A nanobody against a HigA family antitoxin

The surface this nanobody covers is a patchwork of helices and loops, with exposed hydrophobic side chains among polar and charged ones. It belongs to a HigA family addiction module antitoxin from Xanthomonadaceae.

Target sequence: MKRLPSAQESSSNMPTLSDHPGKRLAKLLAERNITPYRCATDMRVSKPRIYELAKCQGSVTPALALRLGLYFGDGAEEWMSAQTRYDLAIHAIELHAELKNIRPLKLSDAPNSNQGQTP

Starting nanobody: EVQLLESGGGEVQPGGSLRLSCAASGFTIPALYSSWYRQAPGKQREWVSVINRAGTTYYAESVKGRFTISRDNAKNTLYLQMSSLRAEDTAVYYCAKVVRSGTSHLEYWGQGTLVTVKP

Predicted structure:
Amino acid sequence: MKRLPSAQESSSNMPTLSDHPGKRLAKLLAERNITPYRCATDMRVSKPRIYELAKCQGSVTPALALRLGLYFGDGAEEWMSAQTRYDLAIHAIELHAELKNIRPLKLSDAPNSNQGQTP
Amino acid sequence: EVQLLESGGGEVQPGGSLRLSCAASGFTIPALYSSWYRQAPGKQREWVSVINRAGTTYYAESVKGRFTISRDNAKNTLYLQMSSLRAEDTAVYYCAKVVRSGTSHLEYWGQGTLVTVKP
Repeated sequence: MKRLPSAQESSSNMPTLSDHPGKRLAKLLAERNITPYRCATDMRVSKPRIYELAKCQGSVTPALALRLGLYFGDGAEEWMSAQTRYDLAIHAIELHAELKNIRPLKLSDAPNSNQGQTP
Repeated sequence: EVQLLESGGGEVQPGGSLRLSCAASGFTIPALYSSWYRQAPGKQREWVSVINRAGTTYYAESVKGRFTISRDNAKNTLYLQMSSLRAEDTAVYYCAKVVRSGTSHLEYWGQGTLVTVKP
């Protein structure tokens, strides 16, 4: 695990950046020679929704991920993962200073009475 | 209409300096962050620097100490001061801005400005 930074090194590292999922859509449309108009028509989604997403001016919802995953054959989870990675990267940049005040839970500090017991 | 326009690129000797500008227009809400990317011929686009809404700055390790990101909110302009330039800094430099609109993140890019550092 040579790549795991120490806590002191986290201040010199930036949160991982990720591509907007609209770039994935634009790339697939170009590679497959499919217009956004045809894509929207085939998926029964509004044309503006697809044009805007391809310009990175929208987001992938679970409902849209199911349609995209079926249409392109790569599965809804790939689309949700791309959206989730992007959103996490954006929020990590926004919240960076606040998040540095949160310490991971240390299991050795956890009360024993809460482990394996039901209320 | 949202537009980002980079300028200030050019040809420079090793060890030289350049200042890139990115003029923004058409934004109705503040950016969550503004960033510089670069793409050398035949390579993938890579992140260079970010300034978030609070003014906190981040740099790729390869440029830390040589490049400075800044902004002038009154002029809606993002800057990249580059010094101690090296041949490996040769690339097209792009500015990007991310805004939040409702539940979506909207990503905007400029057209790029070329920086050439002679070997």

The structures and binding effects here are model predictions, and none is an experimental finding. Numbering runs sequentially along each chain rather than by an antibody scheme.

At the start, the binder's CDR1 and CDR2 loops meet target I90, I93, H96 and M14, while CDR3 reaches H20, the C56 to S59 loop and the helix around Y86. Each round mutates the current lead, the best nanobody so far.

Round 1. The binder with H105K and E107N is a weaker predicted hit than the starting design. In CDR3, H105 lies against target Y86, D87 and I90 and hydrogen-bonds to D87, while E107 forms a salt bridge with target K23. Losing either the ring or the negative charge could hurt, but the variant cannot be placed reliably.

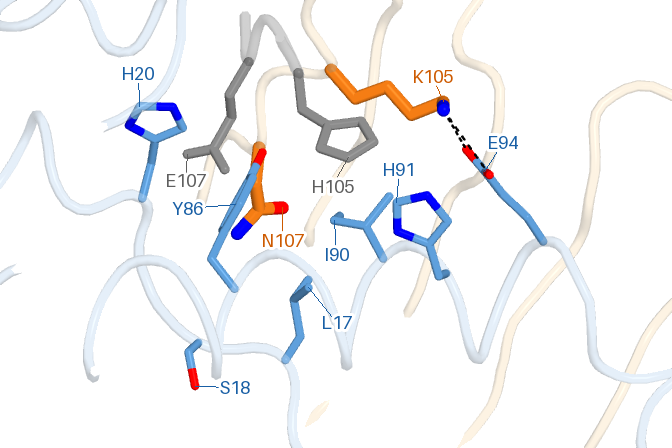
H105K and E107N near target H20, Y86 and I90, with old side chains gray, new ones orange and target residues blue. Only one of the repeated predictions is pictured each time, with dashes for its possible hydrogen bonds; the text counts only contacts that most of the models share.

Round 2. With Y33D and N52V, the binder likely ranks below the starting design. Y33 in CDR1 covers target I90 and I93, and N52 in CDR2 hydrogen-bonds to the I93 backbone. The new contacts are uncertain, though aspartate plausibly suits those isoleucines poorly, and valine's side chain cannot hydrogen-bond.

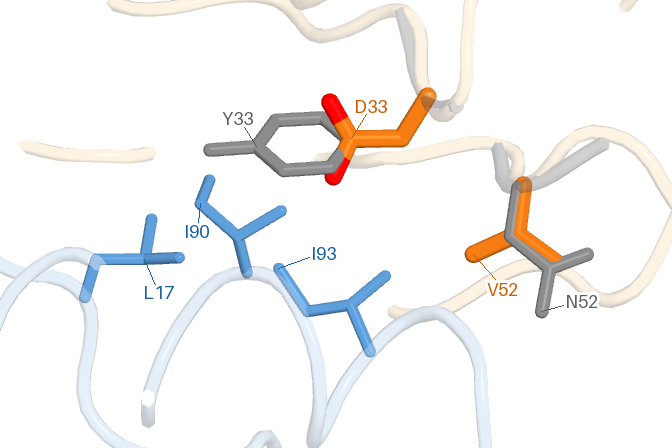
Y33D and N52V laid onto the earlier pose, with target L17, I90 and I93.

Round 3. By the model's reckoning, the variant with S104N and Y108Q is a weaker binder than the starting design. Both original CDR3 residues hold the same target loop, S104 hydrogen-bonding to S59 and Y108 to Q57. Their replacements are polar too, but without a dependable structure we cannot see what they do.

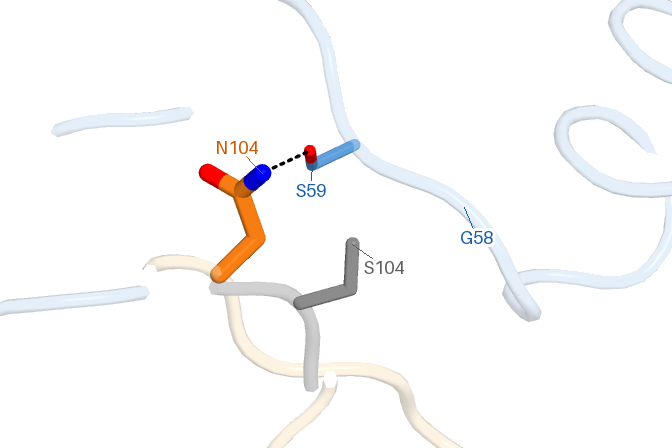
S104N beside target G58 and S59.

Round 4. The binder with Y58R and Y108A is predicted to be a weaker hit than the starting design. Y58 in CDR2 rests on target M14 and H96, and Y108 on target Q57. Removing these rings probably costs packing, although the variant's position is unresolved and neither mutation can be blamed alone.

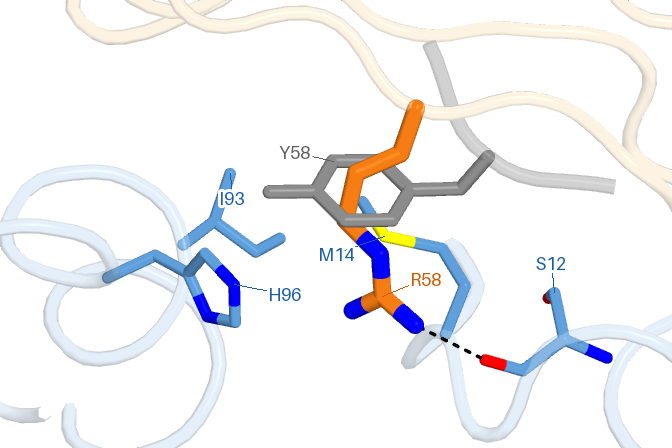
Y58R among target S12, M14, I93 and H96.

Round 5. With Y58F, the binder likely ranks above the starting design, and it becomes the current lead. The ring loses its hydrogen bond to target H96 but still leans on that residue, and it trades target M14 for P15. Binder V50 also leaves M14. The hydroxyl seems dispensable, perhaps because its bond does not repay the cost of shedding water.

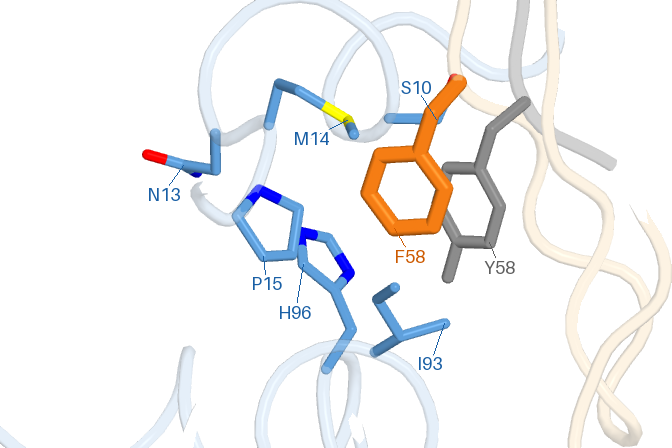
Y58F with target M14, P15, I93 and H96.

Round 6. The model rates the variant with F58Y and E107I a far weaker binder than the current lead. It undoes the last gain and removes the glutamate that pairs with target K23 and hydrogen-bonds to target Y86. Both may contribute, but no trustworthy arrangement emerges.

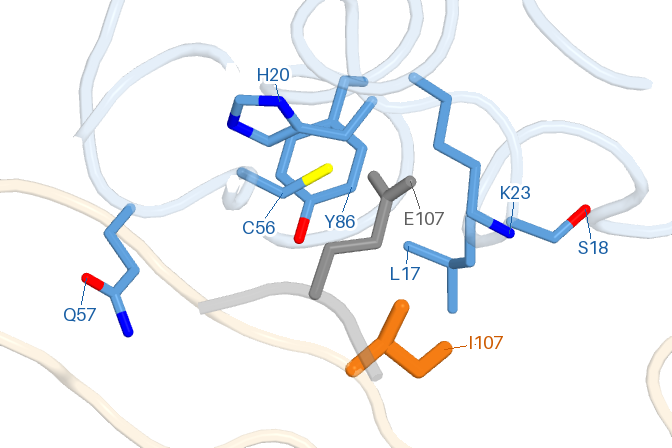
E107I near target H20, K23, Q57 and Y86.

Round 7. The binder with E107V alone is a far weaker predicted hit than the current lead. This isolates position 107, where the glutamate's backbone also bonds to target C56 and Q57. Valine's contacts are unknown, but a short, branched hydrophobe presumably fits this polar junction badly.

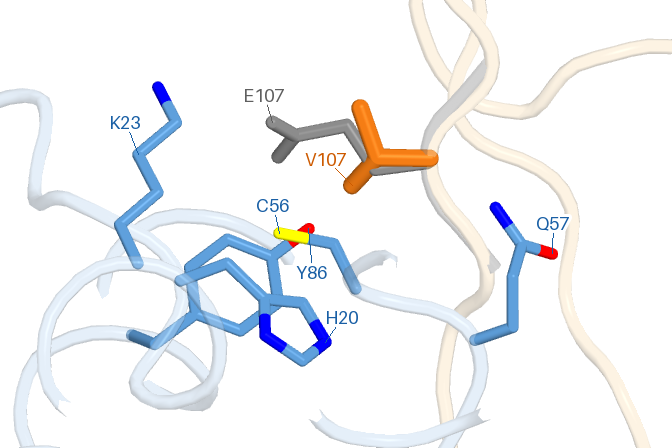
E107V laid onto the earlier pose, with target H20, K23, C56, Q57 and Y86.

Round 8. With L106N, the binder likely ranks above the current lead, and the mutation is carried forward. Leucine at this CDR3 position simply lies against target Q57. Asparagine keeps that contact and adds hydrogen bonds to Q57 and the backbone of target G58, suggesting that this loop rewards a polar partner.

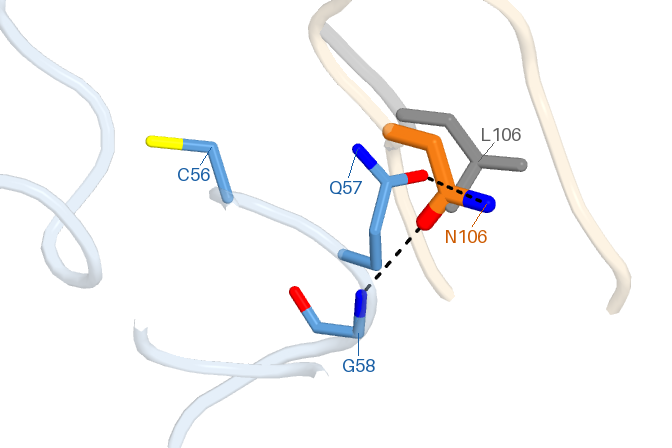
L106N beside target C56, Q57 and G58.

Round 9. By the model's reckoning, the variant with Y33L and H105F is a stronger binder than the current lead, and both mutations stay. L33 covers target I90 and I93 as tyrosine did. F105 gives up the hydrogen bond to target D87, keeps its backbone bond to H20, and spreads across Y86, D87, I90 and H91. Broader packing on the helix may explain the gain, but the two mutations are not separated.

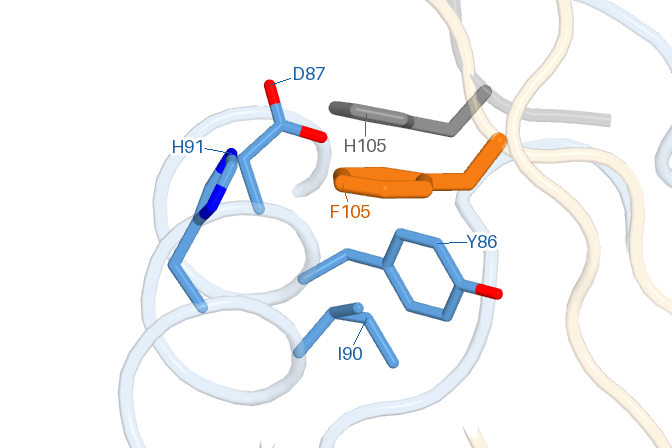
H105F against target Y86, D87, I90 and H91.

Round 10. The binder with F105V is a weaker predicted hit than the current lead. Of the ring's target partners, valine retains only Y86, and the backbone bond to H20 goes. A salt bridge the lead makes from binder R100 to target E94 also disappears. Valine appears too small to span this helix face.

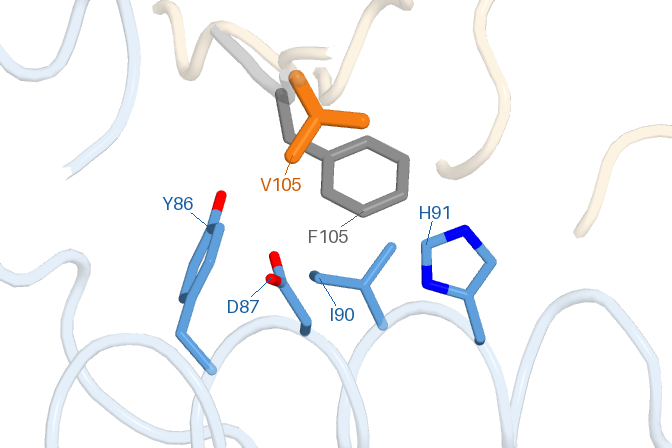
F105V against target Y86, D87, I90 and H91.

Round 11. With V98Y, the binder likely ranks below the current lead. V98 in CDR3 touches target I90, and tyrosine reaches Y86 too, but the nanobody shifts. Binder S104 leaves target G58 and S59 for Q83 and D87, and binder F105 loses D87. The extra bulk seems to displace a better arrangement, despite making new contacts.

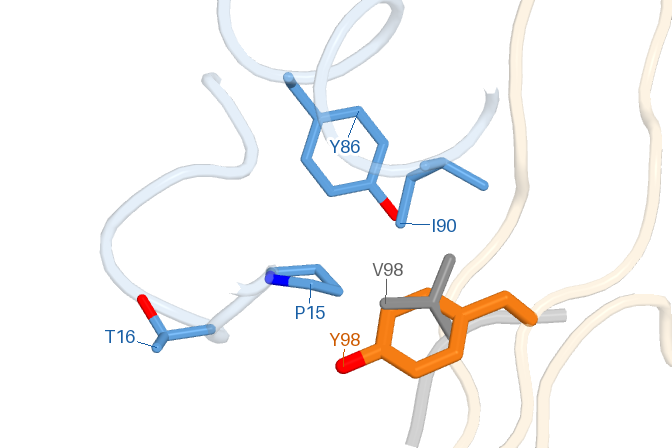
V98Y near target P15, T16, Y86 and I90.

Round 12. The model rates the variant with S104L and F105Y a far weaker binder than the current lead. Y105 keeps the helix packing and adds hydrogen bonds to target H91 and, through its backbone, G58. However, L104 loses the bond to target S59, binder N106 its bond to Q57, and binder R100 its salt bridge to E94. These losses may outweigh the additions, though either mutation could be responsible.

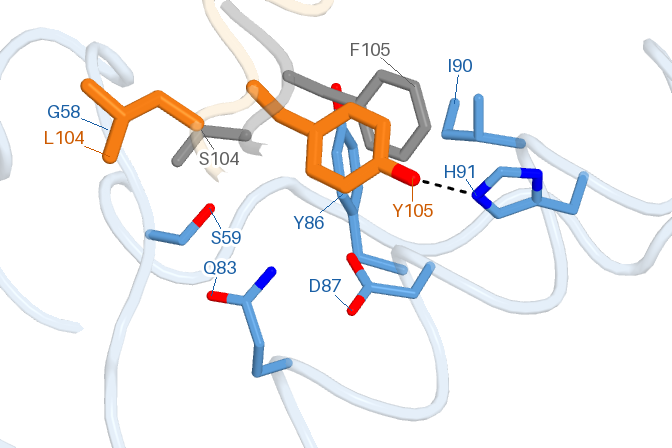
S104L and F105Y with target G58, S59, Y86, D87 and H91.

Round 13. The binder with F58H is predicted to be a weaker hit than the current lead. By now F58 nestles among target M14, I93 and H96, whereas histidine keeps only H96. Binder L32 and R100 also lose target E94. Together with the tyrosine result, this suggests a preference for a nonpolar ring.

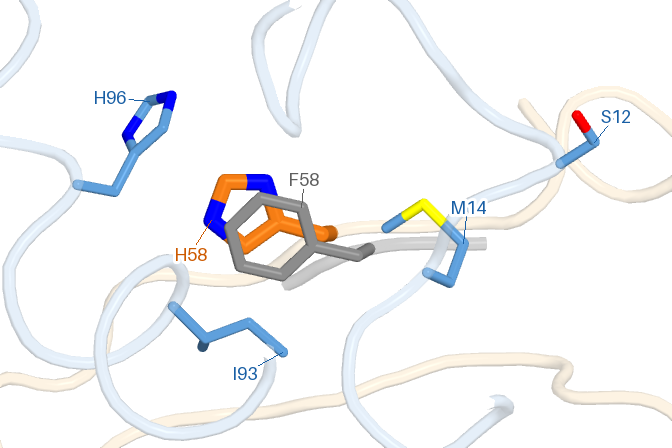
F58H among target S12, M14, I93 and H96.

Round 14. With N52M, the binder likely ranks below the current lead. Methionine replaces the hydrogen bond to the target I93 backbone with simple packing. Meanwhile binder V50 and F58 lose I93, and binder L33 loses I90, so the longer side chain may also crowd its neighbours.

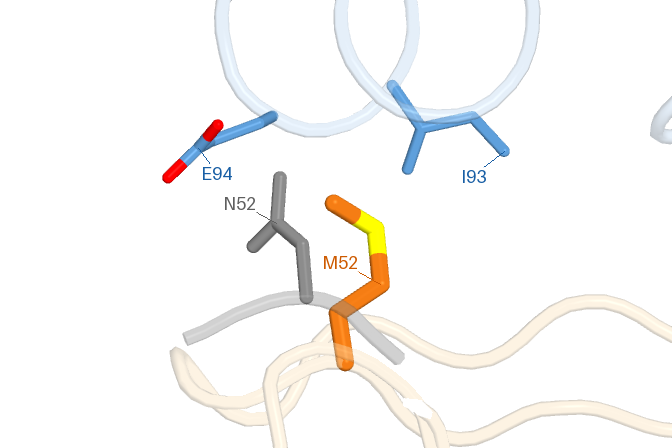
N52M beside target I93 and E94.

Round 15. By the model's reckoning, the variant with L33F and T57L is about as good a binder as the current lead, which stays unchanged. F33 still covers target I90 and I93, although binder V50 and F58 lose I93. In CDR2, T57 only grazes target E9, and leucine finds no lasting partner. Both positions look tolerant, unless opposing effects cancel.

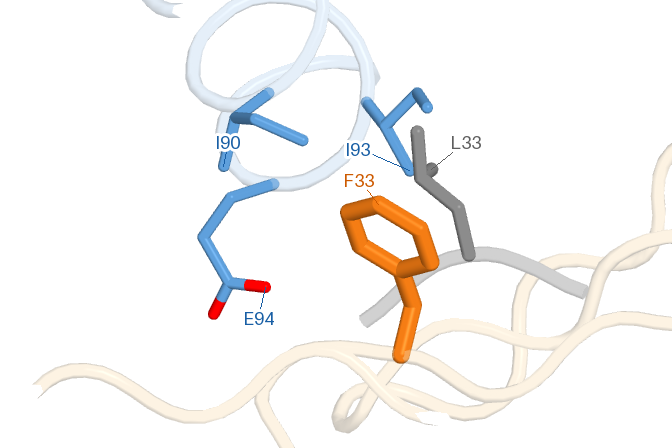
L33F with target I90, I93 and E94.

Round 16. The binder with N106T and E107Q is a far weaker predicted hit than the current lead. Threonine stays against target Q57 but lacks asparagine's bonds to Q57 and G58. Q107 keeps target H20 and C56 and gains a bond to Y86, yet both its backbone and binder Y108 stop bonding to Q57. The loop's hydrogen-bond network seems to unravel, and we cannot single out the lost charge.

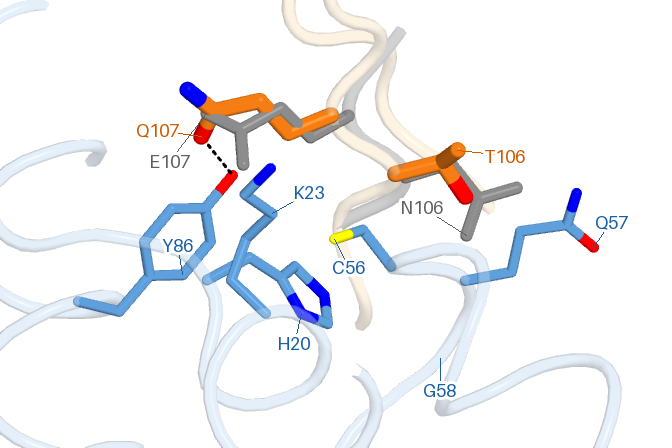
N106T and E107Q with target H20, K23, C56, Q57, G58 and Y86.

The best design overall comes from round 9 and carries Y33L, Y58F, H105F and L106N. It is predicted to bind far better than the start, with a confidently modelled interface.

Final nanobody: EVQLLESGGGEVQPGGSLRLSCAASGFTIPALLSSWYRQAPGKQREWVSVINRAGTTFYAESVKGRFTISRDNAKNTLYLQMSSLRAEDTAVYYCAKVVRSGTSFNEYWGQGTLVTVKP

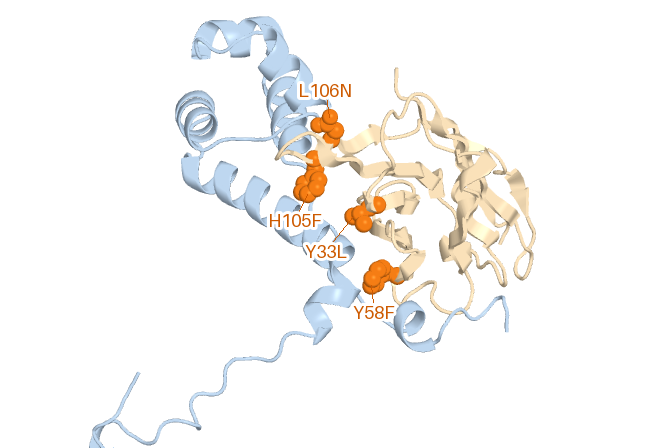
The final complex, with the target pale blue, the binder pale orange and side chains that differ from the start as orange spheres.

So what does this target want? Along its helix, the predictions favor hydrophobic cover: phenylalanine at binder position 105 across target Y86, D87, I90 and H91, and another at 58 against target M14, I93 and H96. Binder position 33 appears to accept leucine or phenylalanine, while 98 does better with compact valine than with tyrosine.

Where the target offers backbone and polar groups, the predictions favor hydrogen-bonding partners: binder S104, N106, E107 and Y108 along the target's C56 to S59 loop, and binder N52 at the backbone of target I93. Support for S104 and Y108 is less direct, since they change only alongside other residues. The predictions argue against hydrophobic side chains at 52, 106 and 107, a small one at 105, polar rings at 58, and added bulk that gains a contact while disturbing those around it.